# Side-chain swaps in a minibinder against a DnaA-like protein

The starting design was a 67-residue minibinder, modelled with its first and third helices against a mostly helical surface of a DnaA-like protein from Flavobacteriaceae.

Target sequence, possibly a single domain: MKKTAHDYHDLQQSIDSLIGKFGLQKTIEVIDSLTSNTELTTQDKEKVKLLLVFIISQSIEVFDLKEENFYTSSVQEYREARMSCYYLLKKYTDSSYAKIGESFNQSKRAILYNYHKCDEILSIPQFYKPFVEKFKILENNIINFIAKLN

Starting binder: GIKVIYQFVEQLQTFDLPPDLARRIRAFVAAYRDAKRRGAPPEEFARLEREGQELKAEGIEAISSSN

Predicted starting complex, target first:
């Protein structure tokens, strides 16, 4: 048995019906209100958790790290990878610094410090070329993944 | 590595996935936990890693299609 599916023609018919009922200007106002409310809804909690694991996985791969040492190593590449994760989680989710810290066993203050440090580095990329190259690859992978999650 | 793949596939369980895929994910999670508890040989974890990669890709596709 086929499921009923809507297409763009169905959408156009529904919009035309609203225009006929309320006029063009009011229809635009209603659609804008619904769009704003939809865009203001909280992010899907399950998708944020999946993104967290994805970001960690990609940072390990892009920075060429050993996963067993990811959270604990003080080596520069590991610190840079973790800093990148904090920054990108803050940029692409509504997670608080404290919530991010829970995932990495780090204080809110440590996450905040690393966020601002990463932001500063990205403002002067010519002094941090190897890191910025990896960061850009990582960010692009995350953007593409989010697009798949919608 | 297998550890991060397991974490991703385990997280997929929180999503509403097609029944056959959901069953395979549950079986994979159980198989990994059993292998870890037993201290299974590396070749078993290699097979689990390949299966986990497949489940990860299928899970992403299923979520994308349902949105």

On binder helix 1, F8 sat in a hydrophobic patch formed by target L50, V53, F54 and F145. Binder Q11, L12, T14 and the loop residue F15 lined the target stretch from E46 to L50, while binder V4 reached target S57 and E67. From helix 3 and the tail, binder I60, I63, S64 and N67 covered target F145, K148, L149 and N150.

The structures and binding effects here are computed estimates, presumably sensible ones, and none was measured. Each mutant was made from and compared with the template, meaning the best design up to that point.

## F8N

Binder F8, which rested on target L50, V53, F54 and F145, became asparagine. The predicted effect was strongly negative. No reliable binding pose emerged, probably because a small polar amide could not cover the hydrophobic patch as the phenyl ring had.

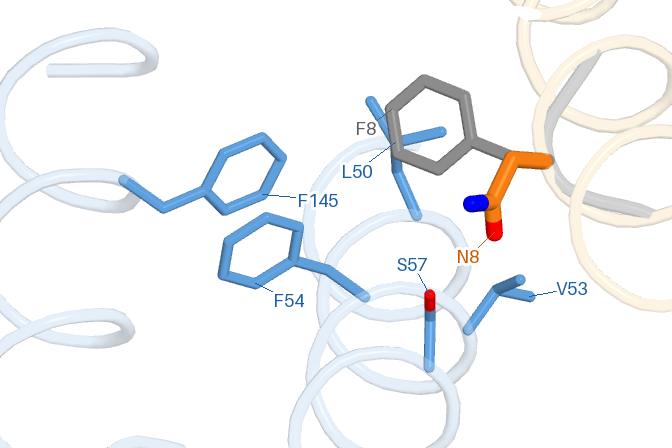
F8N overlaid on the template's pose, with the old side chain gray, the new one orange, and target L50, V53, F54, S57 and F145 blue. In every panel, a dashed line is a polar contact in that particular model; the text follows the consensus of the predictions, so the two can differ.

## F15R

Arginine replaced binder F15, which lay against target E46, K47 and L50. This swap was predicted to diminish binding sharply, and the binder could not be placed with confidence. Any attraction to target E46 apparently failed to make up for losing a flat, nonpolar ring.

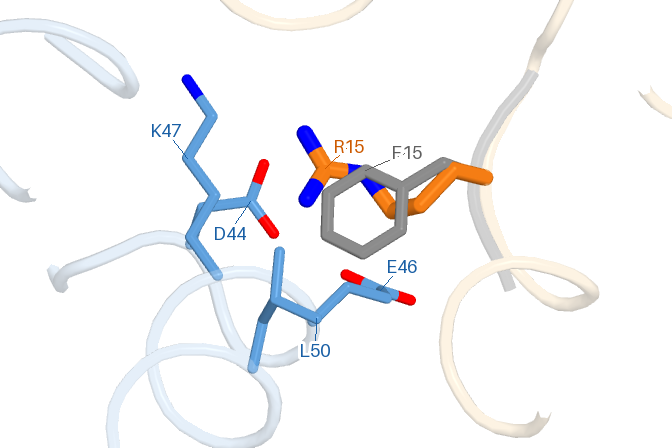
F15R overlaid on the template's pose, with target D44, E46, K47 and L50.

## L12Q/I60G

Two binder residues changed together: L12, which touched target L50, and I60, which touched target F145 and K148. Predicted binding fell steeply, leaving the pose uncertain. Both swaps removed hydrophobic surface, and glycine may also have loosened helix 3, but their shares of the loss could not be separated.

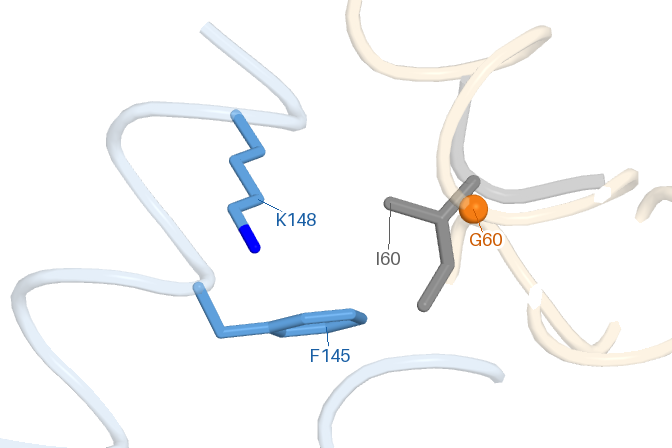
I60G overlaid on the template's pose, with target F145 and K148.

## Q53R/S64A

This mutant altered binder Q53, which had no consistent target partner, and S64, which leaned on target K148. The pair was predicted to boost binding and entered the template. Binder R53 formed a salt bridge with target E61, A64 stayed against target K148, and the binder's own E61 gained a salt bridge to that lysine. The charge pairs or alanine's preference for helices may have helped, though neither swap was tested alone.

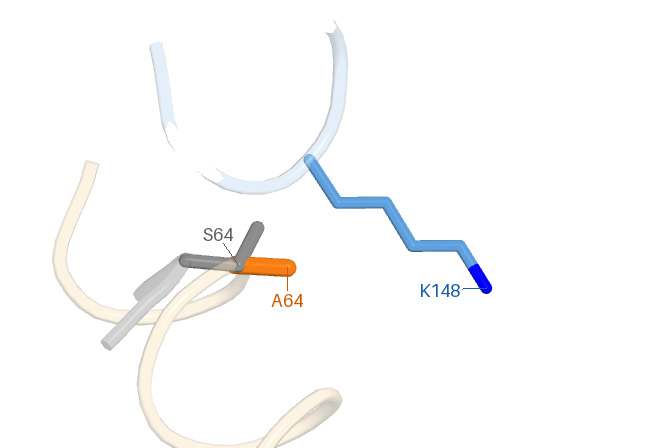
S64A beside target K148.

## F8Y

Tyrosine added a hydroxyl to binder F8, the ring amid target L50, V53, F54 and F145. The predicted effect was large and negative, with no dependable pose. The patch may have lacked either the room or a hydrogen-bond partner for a buried hydroxyl.

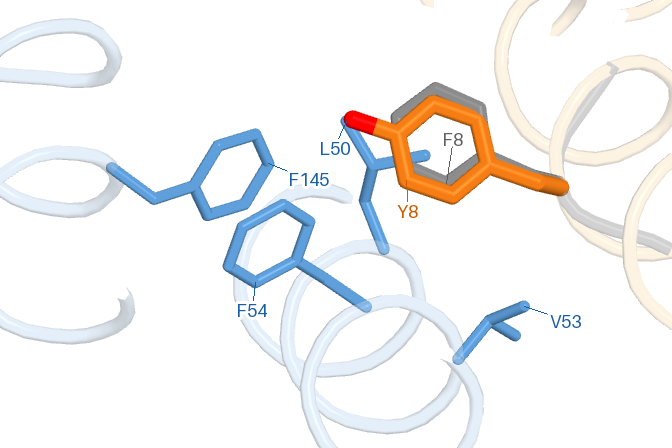
F8Y overlaid on the template's pose, with target L50, V53, F54 and F145.

## F15V

Binder F15, in contact with target E46, K47 and L50, was swapped for valine. Binding was predicted to diminish greatly, and the binder's placement became unclear. Taken with F15R, this suggested that the site needed the ring's reach and shape as well as its nonpolar character.

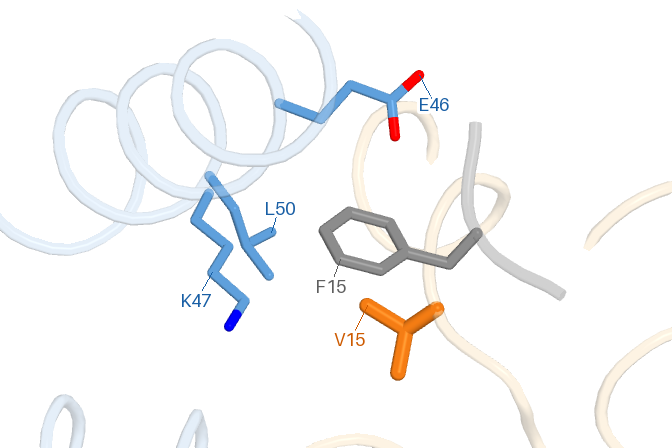
F15V with target E46, K47 and L50.

## T14K

Lysine took the place of binder T14, which rested on target E46. The predicted effect was positive, and K14 was carried forward. It still touched target E46, and binder Q11 gained a hydrogen bond to that residue's backbone. Lysine suits a helix better than threonine and may have complemented the nearby negative charge, although no salt bridge appeared.

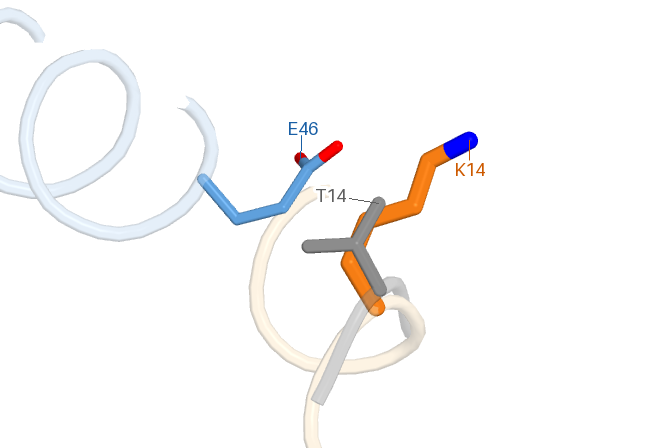
T14K beside target E46.

## Q11M

Binder Q11 hydrogen-bonded to both the side chain and backbone of target E46 and lay against target K49 and L50. Swapping it for methionine was predicted to diminish binding severely. No convincing complex resulted. Methionine is similar in length but has no amide, which pointed to the lost hydrogen bonds as the cause.

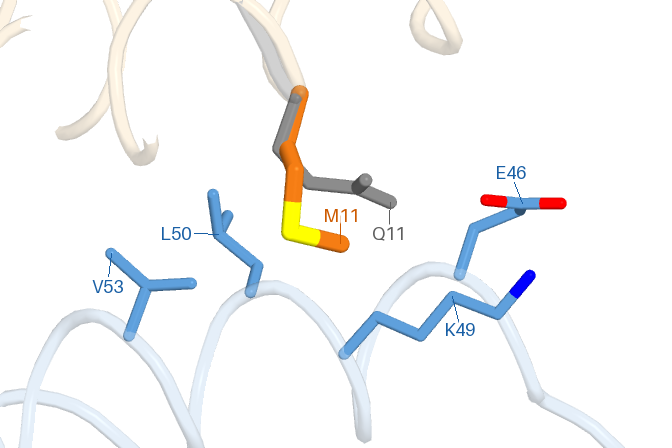
Q11M overlaid on the template's pose, with target E46, K49, L50 and V53.

## Q11V/K56S

Valine replaced binder Q11, the partner of target E46, K49 and L50. Serine replaced binder K56, which in this template touched target F54 and hydrogen-bonded to target S57. Together they had a strongly negative predicted effect and left the pose unresolved. Given Q11M, losing the amide could have been enough, so the role of K56S remained unknown.

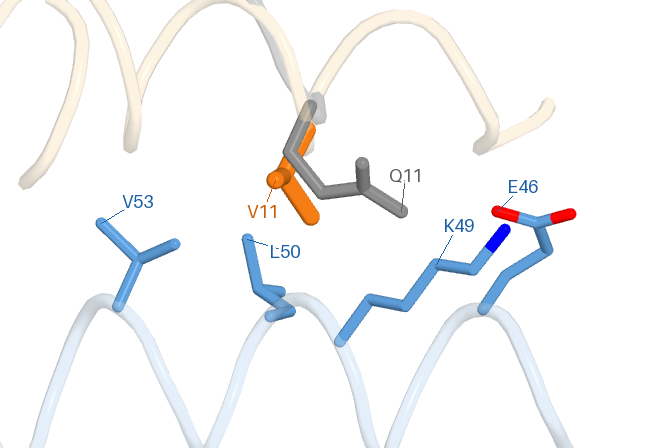
Q11V overlaid on the template's pose, with target E46, K49, L50 and V53.

## A64T

Binder A64, which sat against target K148, became threonine. A large drop in binding was predicted. T64 still touched that lysine, but binder I60 lost its contact with it, binder E61 lost its salt bridge, and binder I63 came off target L149. The branched side chain probably nudged the end of helix 3 out of position.

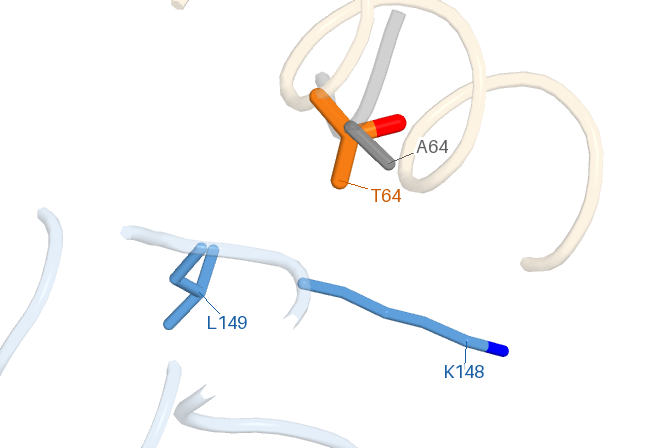
A64T with target K148 and L149.

## Q11F

Phenylalanine was tried in place of binder Q11, which bonded to target E46 and touched K49 and L50. The predicted effect was heavily negative, and no trustworthy pose was found. Extra hydrophobic bulk seemed to be no substitute for the amide's hydrogen bonds.

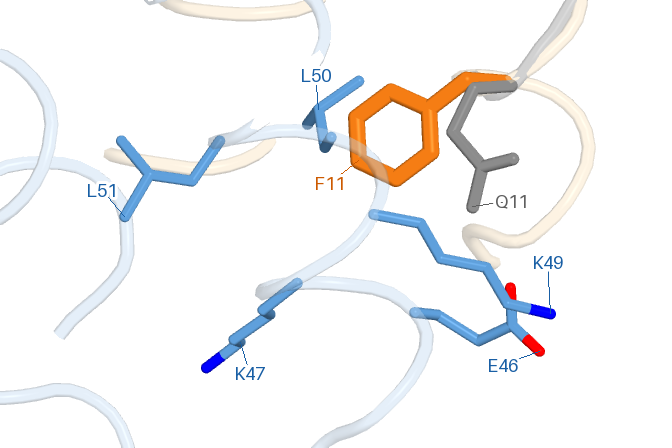
Q11F overlaid on the template's pose, with target E46, K47, K49, L50 and L51.

## F8D

This swap put aspartate where binder F8 met target L50, V53, F54 and F145. It was predicted to diminish binding drastically, with no settled placement of the binder. A short carboxylate would likely leave the patch unfilled and be costly to strip of water.

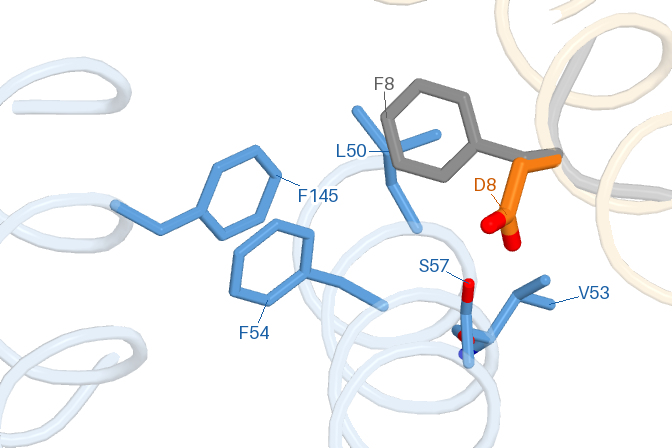
F8D overlaid on the template's pose, with target L50, V53, F54, S57 and F145.

## F8M/Q11R

Binder F8, on the target's hydrophobic patch, became methionine, while binder Q11, bonded to target E46, became arginine. The predicted effect was again strongly negative, and the complex could not be modelled confidently. Losing either the ring or the amide might explain this, since both positions had been sensitive to single swaps.

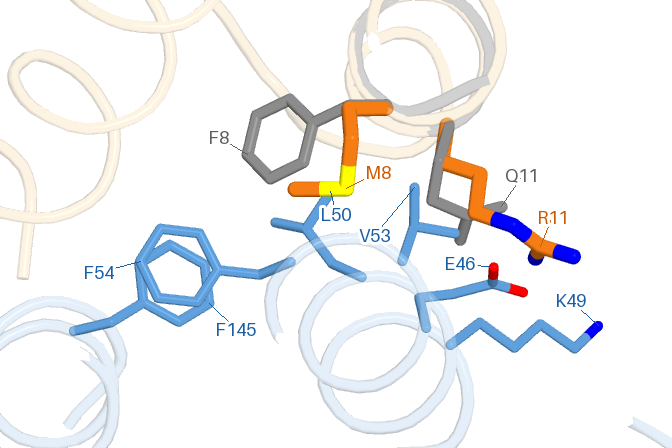
F8M/Q11R overlaid on the template's pose, with target E46, K49, L50, V53, F54 and F145.

## I60L

Binder I60, which lay on target F145 and K148, was exchanged for its isomer leucine. Predicted binding diminished sharply. L60 kept only target F145, and the salt bridge from binder E61 to target K148 vanished, as did the distant bond from binder Q11 to the target E46 backbone. Moving the side chain's branch may have shifted how the whole binder sat.

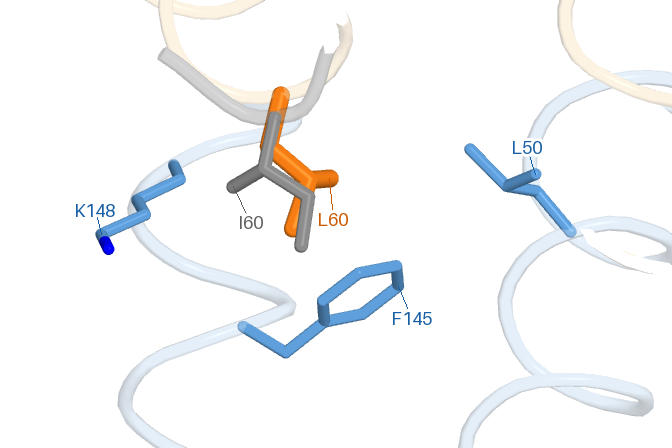
I60L with target L50, F145 and K148.

## K56M

Methionine replaced binder K56, which touched target F54 and hydrogen-bonded to target S57. The swap was predicted to boost binding, so it joined the template. M56 only grazed target S57, but binder K3 picked up contact with target E67, and binder V4 with target I56 and E67. The local contacts did not explain the gain. Removing a charge beside target F54 perhaps let helix 1 settle closer.

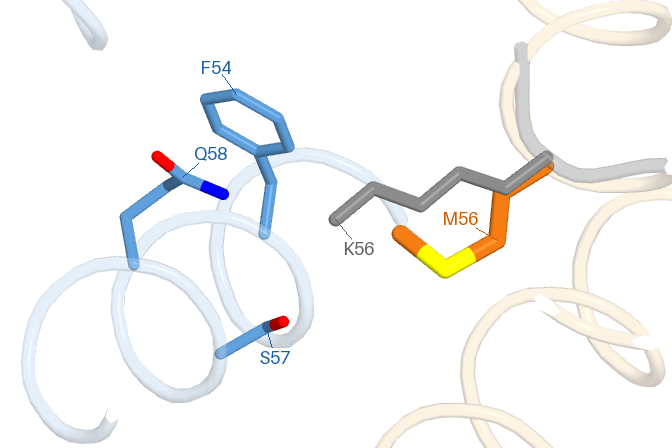
K56M with target F54, S57 and Q58.

## K3I

Binder K3, which touched target E67 and made a backbone hydrogen bond to it, became isoleucine. The predicted effect was about neutral, and the template kept K3. I3 preserved both interactions, although binder V4 no longer packed against target E67. The backbone probably mattered more here than the side chain.

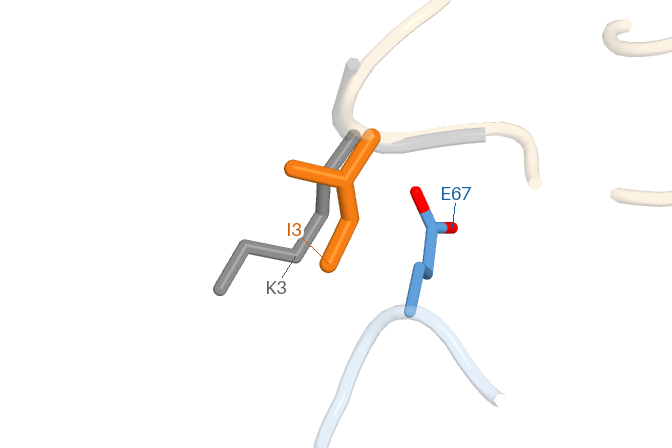
K3I beside target E67.

## V4L

Leucine replaced binder V4, which nestled against target I56, S57 and E67 and made a backbone hydrogen bond to E67. Binding was predicted to diminish greatly. L4 retained those contacts, but binder I2 and K3 lost their backbone bonds to target E67 while binder G1 gained one. The longer side chain may have displaced the start of helix 1, whose free backbone NH groups suit a carboxylate.

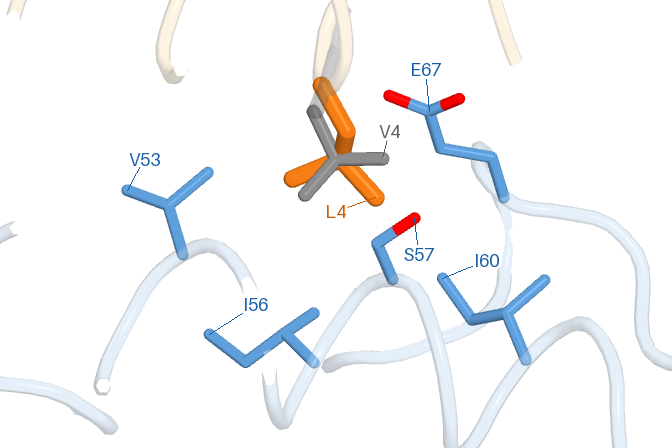
V4L with target V53, I56, S57, I60 and E67.

## T14K/Q53R/K56M/S64A

The best design of the series combined these four swaps. Its interface was modelled with confidence, and the predicted effect relative to the start was strongly positive.

Final binder: GIKVIYQFVEQLQKFDLPPDLARRIRAFVAAYRDAKRRGAPPEEFARLEREGRELMAEGIEAIASSN

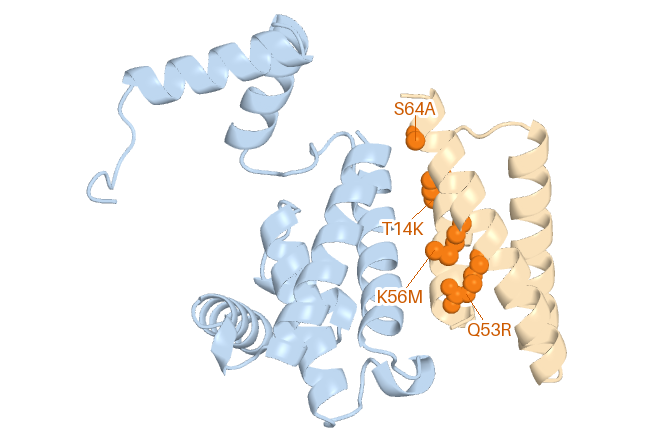
The whole final complex, with the target pale blue, the binder pale orange and the side chains that differ from the start as orange spheres.

## What the target wants from a binder

The predictions favored a closely fitted hydrophobic center: binder F8 on target L50, V53, F54 and F145, binder F15 over target E46, K47 and L50, and binder I60 on target F145 and K148. Binder L12 and I63 added nonpolar contacts, though neither was varied alone.

Around that center, they favored polar partners for the target's charges. Target E46 took the amide of binder Q11, with K14 alongside, and target E67 took the backbone at the start of helix 1. Binder R53 paired with target E61, and binder E61 with target K148. In the binder, compact valine suited position 4, alanine suited 64, and methionine was preferred to lysine at 56, while position 3 accepted lysine or isoleucine.

The predictions argued against polar groups at binder position 8, giving up the ring at 15 or the amide at 11, and adding bulk at 4 or 64. Even conservative swaps such as F8Y, I60L and V4L carried large predicted costs, so side-chain shape appeared to matter as much as chemical class.